Mutating a nanobody against a DUF4115 domain-containing protein

The target is a DUF4115 domain-containing protein: MPGFVYLPGEKTQMGLPLRITYNDTDLVYQVNTSPINKTTSELEILLNGETITLQKDERSVWIQQGNGPLIDPELAQALGRSVSLRFRM

The starting nanobody, numbered sequentially along its chain: EVQLLESGGGEVQPGGSLRLSCAASGFTVSLSSMSWYRQAPGKQREWVSTILMFGRTLYAESVKGRFTISRDNAKNTLYLQMSSLRAEDTAVYYCAKIVGPSSPTDPGTNSYWGQGTLVTVKP

Backbone model:
């Protein structure tokens, strides 16, 4: 599996699906936010065909915002952490 | 078009049980956060229970241990199993599809609602 979801030298978010394990279930998601860097505090994630918006608060906790279906708060943390590690946030 | 149709309400004696159903169309129940609310005569509508998108369940303190929320993905239907019913459980029960902003107990302005089903627990 390649270690990147976009081409070198250009930060695009239209890349390969990403995977996370949550409660012993593998979930596939994509990140629609571009660019992702150390100042990024809002993520738009496509999960099961639904757009989930996550906002990092001042305590570095990921909180769901927007009009997507409500997900588990623990899943929001797992997704935010997964994206942070993969994109070196 | 999102539609929600509740059923299963009726009259029951104290200590009895009922199962409410909410048949959904226009969206997939198992990919959504779904809630039950109730409104007793002369009272504000109150939250009862939520099942979150990936299956976590939450309950109001007044119903914990007595009510169980569940869903059947093949039938695209949400359920509320009520047991040990009491007079204060008398209300119209509403099924809801919950969308942001994010709180199981605050449905927001874009949530969708059924028409309700009446549950009466005889004194």
């Amino acid at each position: 599996m390649p270690g990147f979801v976009y081409l070198p030298g250009e930060k695009t978010q239209m890349g390969l699906p990403l995977r996370i394990t949550y409660n012993d279930t593998d979930l596939v998601y994509q990140v629609n936010t571009s660019p992702i860097n150390k100042t990024t505090s809002e993520l738009e994630i496509l999960l099961n065909g639904e757009t989930i918006t996550l906002q990092k608060d001042e305590r570095s906790v990921w909180i769901q915002q927007g009009n997507g279906p409500l997900i588990d708060p623990e899943l929001a943390q797992a997704l935010g952490r997964s994206v942070s590690l993969r994109f070196r946030m | 078009e999102v539609q929600l149709l509740e059923s299963g309400g009726g009259e029951v004696q104290p200590g009895g049980s009922l199962r409410l159903s909410c048949a959904a169309s226009g969206f997939t129940v198992s990919l959504s956060s779904m809630s039950w609310y109730r409104q007793a005569p002369g009272k504000q509508r109150e939250w009862v229970s939520t099942i979150l998108m990936f299956g976590r369940t939450l309950y109001a303190e007044s119903v914990k241990g007595r009510f169980t929320i569940s869903r059947d993905n093949a039938k695209n239907t949400l359920y509320l199993q009520m047991s040990s019913l009491r007079a204060e459980d008398t209300a119209v029960y509403y099924c809801a599809k919950i969308v942001g902003p994010s709180s199981p107990t605050d449905p927001g302005t874009n949530s969708y609602w059924g028409q309700g089903t009446l549950v009466t627990v005889k004194p």

All structures and binding changes here are computed predictions, not measurements.

Does L52→R weaken or strengthen the binder's association with the target?

Result: It is predicted to weaken it. The binder's L52, in CDR2, rests against the target's L70 and D72. Arginine might seem a good partner for that aspartate, but the candidate cannot be placed reliably, perhaps because a long, charged side chain suits L70 poorly. The starting design remains the baseline.

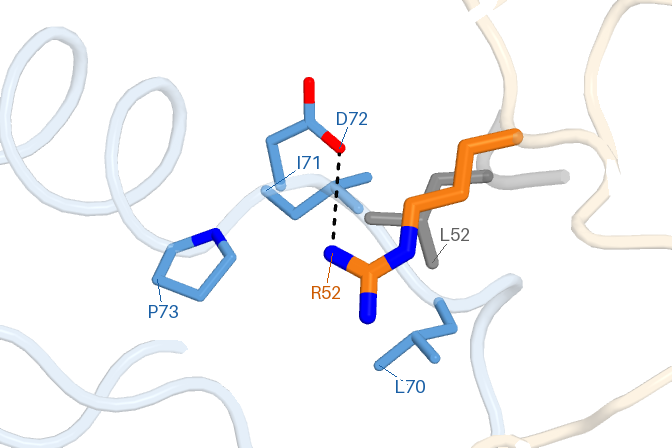
L52→R beside target L70, I71, D72 and P73, with the old side chain gray, the new one orange and target residues blue. These views use one predicted model apiece and draw its polar contacts as dashes; only those that persist from model to model count as bonds in the text.

Does M53→P/S102→Q damage binding?

Result: It does; predicted binding suffers. M53 in CDR2 lies against the target's P69 and I71, while S102 in CDR3 only grazes target L70. Proline would remove both a flexible hydrophobic side chain and a backbone NH, but with two mutations and no dependable structure, the cause stays open. Neither is kept.

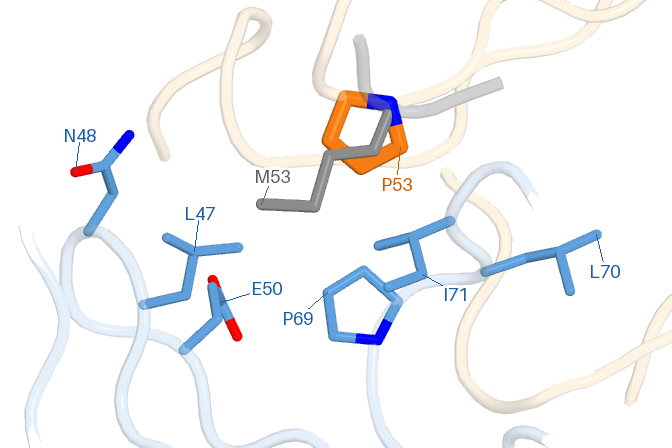
M53→P near target L47, P69 and I71.

What would you expect from S33→V/F54→W?

Result: Expect weaker binding, so the baseline stands. S33 in CDR1 hydrogen-bonds to the backbone of target L70, and binder F54 sits among the target's L27, L47 and L75. Valine lacks the hydroxyl, and tryptophan may be too large for the leucine cluster, though the new contacts are uncertain.

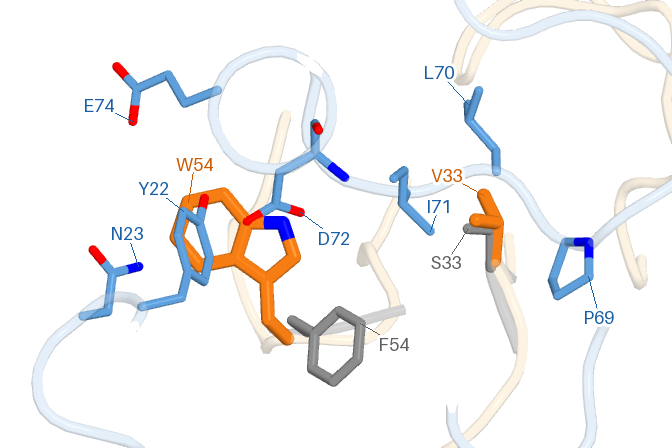
S33→V/F54→W laid onto the baseline's pose, near target Y22, L70 and I71.

Does S33→L/F54→W strengthen binding?

Result: No, modelled binding gets weaker, again without a clear bound arrangement. Leucine puts more bulk where serine meets the target's backbone. Both discarded candidates at these positions share F54→W, which makes it a suspect, but neither isolates it.

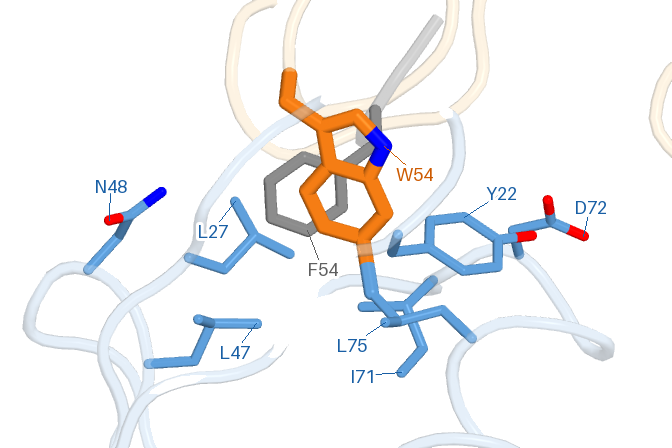
F54→W among target L27, L47, I71 and L75.

If L31→N/S32→A is introduced, what happens to binding?

Result: Predicted binding increases, and this becomes the baseline. In CDR1, L31 presses on the target's N48, whereas asparagine only brushes N48, E50 and P69. Binder position 32 skims target P69 before and after. A smaller, polar residue may suit this polar edge, although either mutation could be responsible.

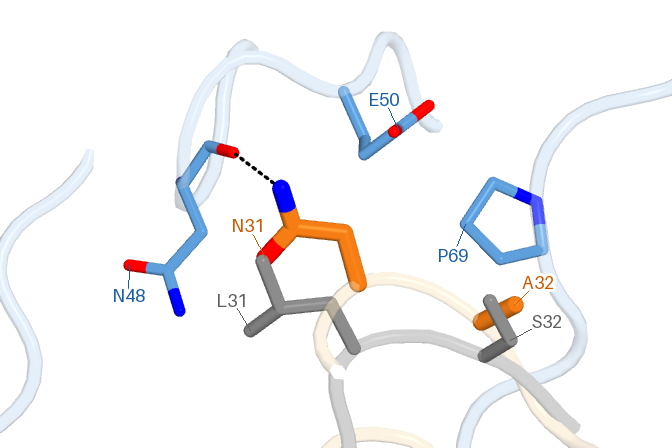
L31→N/S32→A beside target N48, E50 and P69.

Does M53→D/F54→Y make the binder stick better?

Result: No, computed binding is far worse, and the pair is dropped. In the baseline, M53 contacts the target's N48, E50 and P69, and F54 contacts its L27, L47, N48 and L75. The candidate finds no convincing placement. Plausibly, aspartate repels E50 and tyrosine's hydroxyl is costly to bury among leucines.

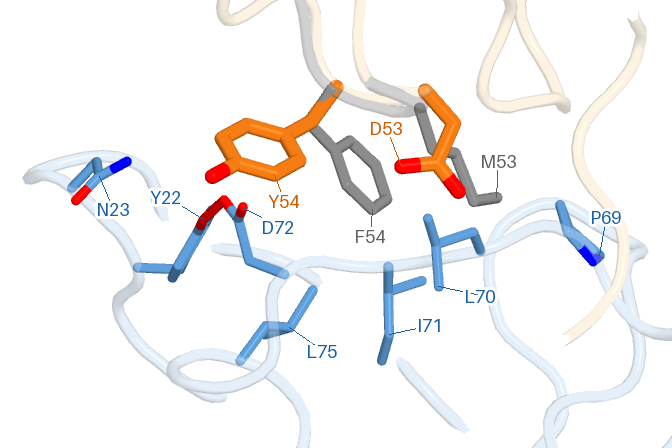
M53→D/F54→Y laid onto the baseline's pose, near target P69, I71 and L75.

Does S33→K/S102→T weaken or strengthen the association?

Result: It weakens it greatly in the prediction, leaving the baseline in place. Threonine is a modest change at a position that hardly reaches target L70. Lysine seems likelier to disrupt things, since serine fits closely against that residue's backbone, but there is no reliable structure to confirm this.

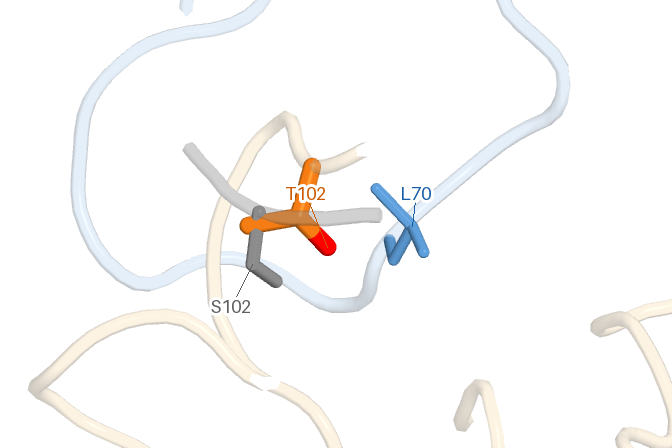
S102→T laid onto the baseline's pose, beside target L70.

Does G100→W/P104→W harm binding?

Result: It does; predicted binding suffers badly, and neither mutation stays. In CDR3, G100 makes a backbone hydrogen bond with target G68, and P104 leans on target L70. Two bulky rings could crowd this close approach or reshape the loop, though where the candidate would sit is unclear.

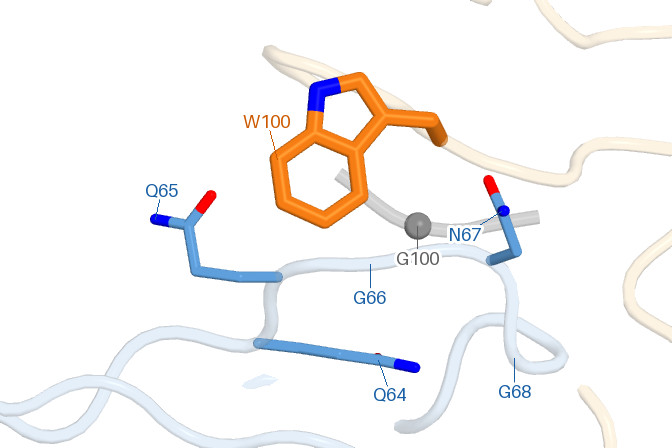
G100→W beside target residues Q64 through G68.

What would you expect from P101→A?

Result: Expect stronger binding, probably. The binder's proline rests on target Q65, while alanine lightly touches G66 and L70. Elsewhere, binder M53 gains a backbone hydrogen bond with target L70, F54 reaches target I71, and S33 meets target P69. In exchange, binder R56 loses a salt bridge to target E74, and I98 loses its packing and backbone bond with L70. Removing proline's constraint may let the interface settle differently. This is the new baseline.

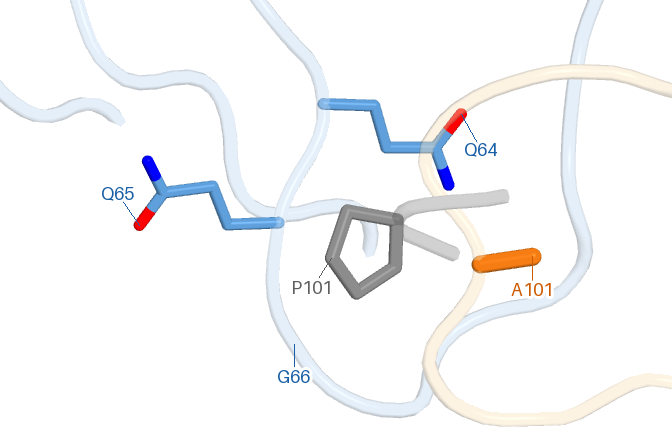
P101→A near target Q64, Q65 and G66.

Does L58→Y/T109→P strengthen binding?

Result: Yes, modelled binding strengthens, and both mutations carry forward. Neither original residue holds a steady target contact; tyrosine just reaches target P73, and proline still has none. The effect may be indirect: binder S33 recovers its hydrogen bond to target L70, L52 meets target I71, and R56 regains target E74, while N110 loses its hydrogen bond to target N67.

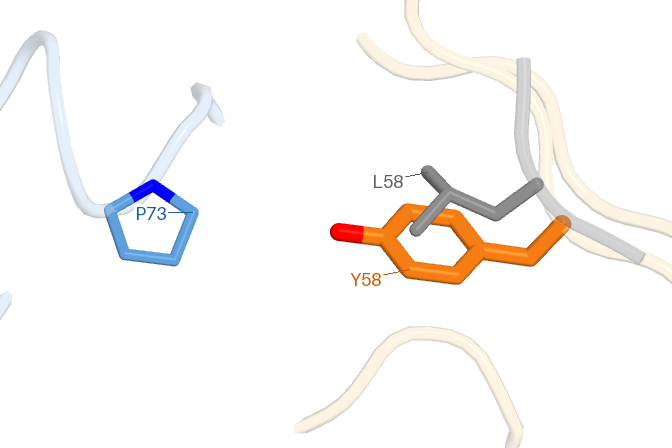
L58→Y beside target P73.

What happens to binding with S33→A/R56→P?

Result: Predicted binding stays about level, and the baseline is retained. Alanine keeps contact with target L70 but gives up the hydrogen bond and the contact with P69. Proline, in CDR2, still touches target D72 but loses arginine's salt bridges to D72 and E74. Binder F54 also trades target I71 for Y22. Those polar bonds appear dispensable here, unless the changes offset each other.

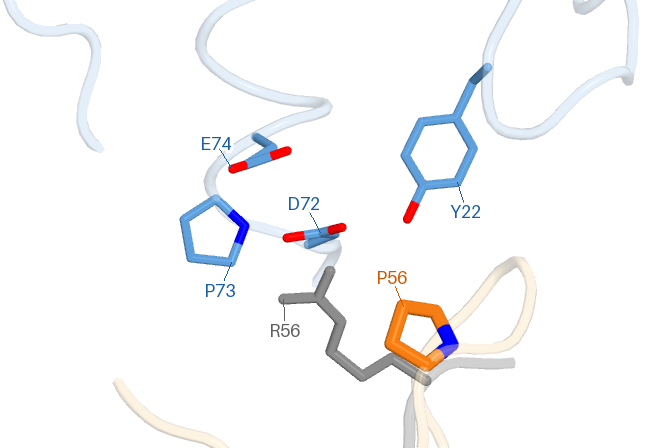
R56→P near target Y22, D72, P73 and E74.

Does P104→L help the binder stick?

Result: No, it makes computed binding much worse and is discarded. Both side chains only graze target L70. However, binder M53 loses its backbone bond with L70, and both M53 and F54 lose contact with target I71. Proline may hold CDR3 in a shape that lets CDR2 seat properly.

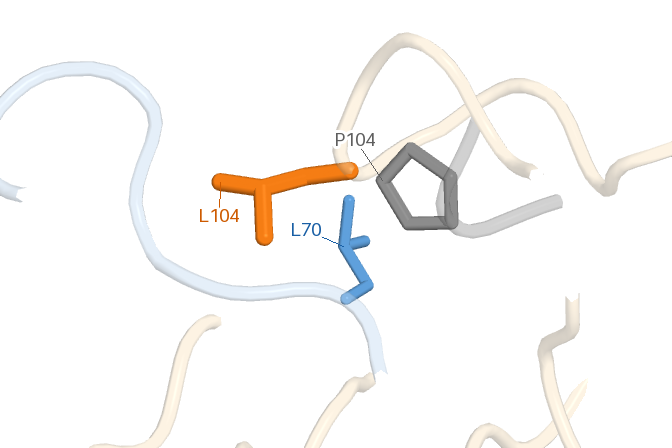
P104→L beside target L70.

Does L52→G/P104→V weaken or strengthen the association?

Result: It is predicted to weaken it sharply, so the baseline holds. Binder L52 covers the target's L70, I71 and D72, whereas glycine retains only a faint touch on D72. Valine picks up target P73, apparently too little to offset losing the leucine, the proline or both.

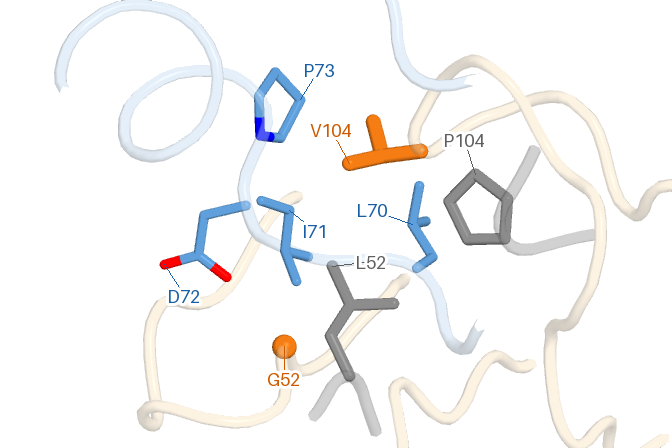
L52→G/P104→V near target L70, I71, D72 and P73.

Does S30→G/S103→G damage binding?

Result: It doesn't; predicted binding improves, and the candidate becomes the baseline. Binder position 30 has no lasting target contact with either residue, and position 103 brushes target L70 with both. The contacts do not explain the gain.

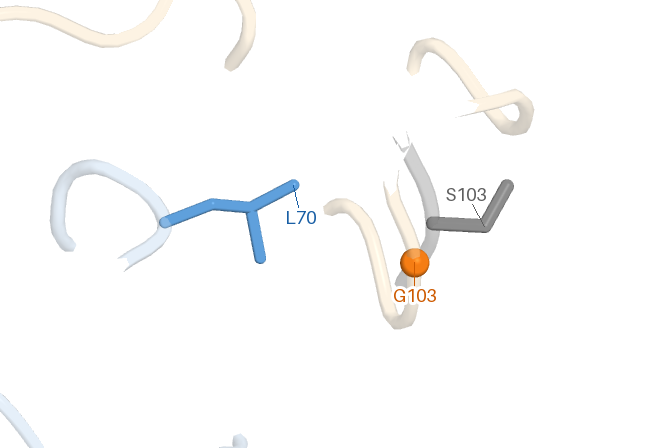
S103→G beside target L70.

What would you expect from R56→F/A101→I?

Result: Expect much weaker binding, with neither mutation kept. Phenylalanine cannot form arginine's salt bridges to target D72 and E74, and isoleucine adds bulk where alanine now nestles against target L70. No trustworthy complex emerges. Since the candidate with R56→P tolerates losing those bridges, crowding seems a better explanation than lost charge.

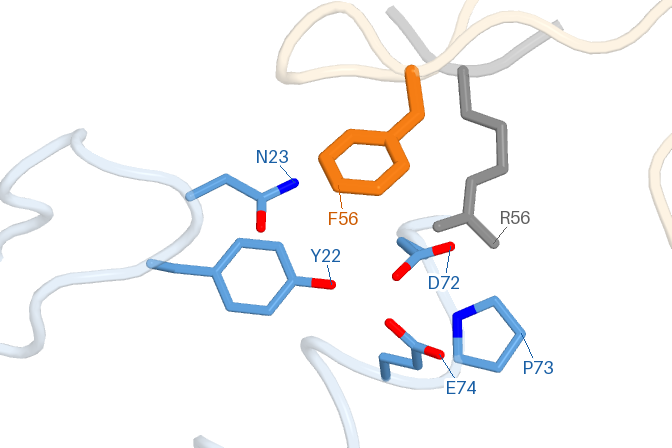
R56→F near target Y22, D72 and E74.

If N31→M/R56→K is introduced, what happens to binding?

Result: Modelled binding decreases steeply, and the baseline stays. Methionine presses on target N48, as the original leucine does, and binder S33 loses contact with target P69. Lysine still touches target D72 but forms a salt bridge only with E74. The parallel with leucine suggests that hydrophobic bulk at position 31 is unwelcome, although lysine's part is not isolated.

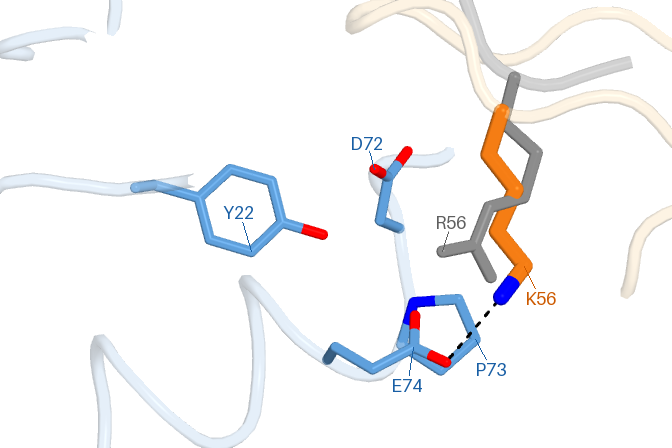
R56→K near target Y22, D72, P73 and E74.

The best design carries S30→G/L31→N/S32→A/L58→Y/P101→A/S103→G/T109→P. It is predicted to bind far better than the start, with a confidently modelled interface.

Its sequence: EVQLLESGGGEVQPGGSLRLSCAASGFTVGNASMSWYRQAPGKQREWVSTILMFGRTYYAESVKGRFTISRDNAKNTLYLQMSSLRAEDTAVYYCAKIVGASGPTDPGPNSYWGQGTLVTVKP

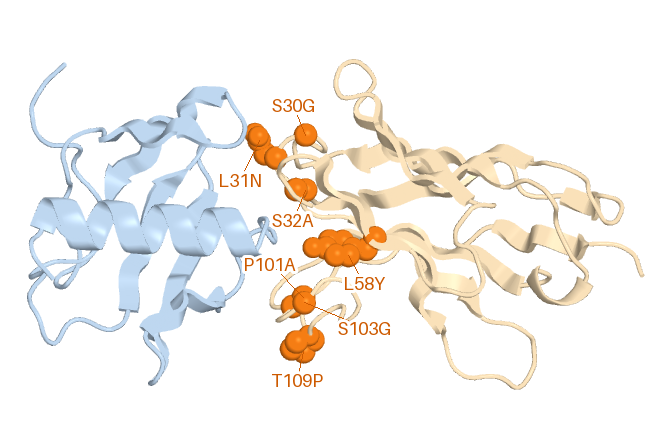
The final complex, with the target pale blue, the binder pale orange and side chains that differ from the start as orange spheres.

The predictions favor a binder that grips the target's loop from P69 to D72, and the neighboring leucines, with a hydrophobic CDR2. Binder L52 covers target L70 and I71. M53 spans target L47, N48, E50, P69 and I71 while bonding to L70's backbone, and F54 fits against target L27, L47, I71 and L75. Beside them, binder R56 pairs with target D72 and E74, though its charge appears optional, and V99 rests on target N67.

Around that core, the predictions favor small binder residues: serine or alanine at 33, and alanine at 101. They also favor keeping P104 despite its slight contact and, less certainly, having glycine at 100 and asparagine at 31. Mostly on the evidence of paired mutations, they discourage charge in the hydrophobic core, a larger ring at 54, hydrophobic bulk at 31, and large side chains where the binder runs close to the target's backbone.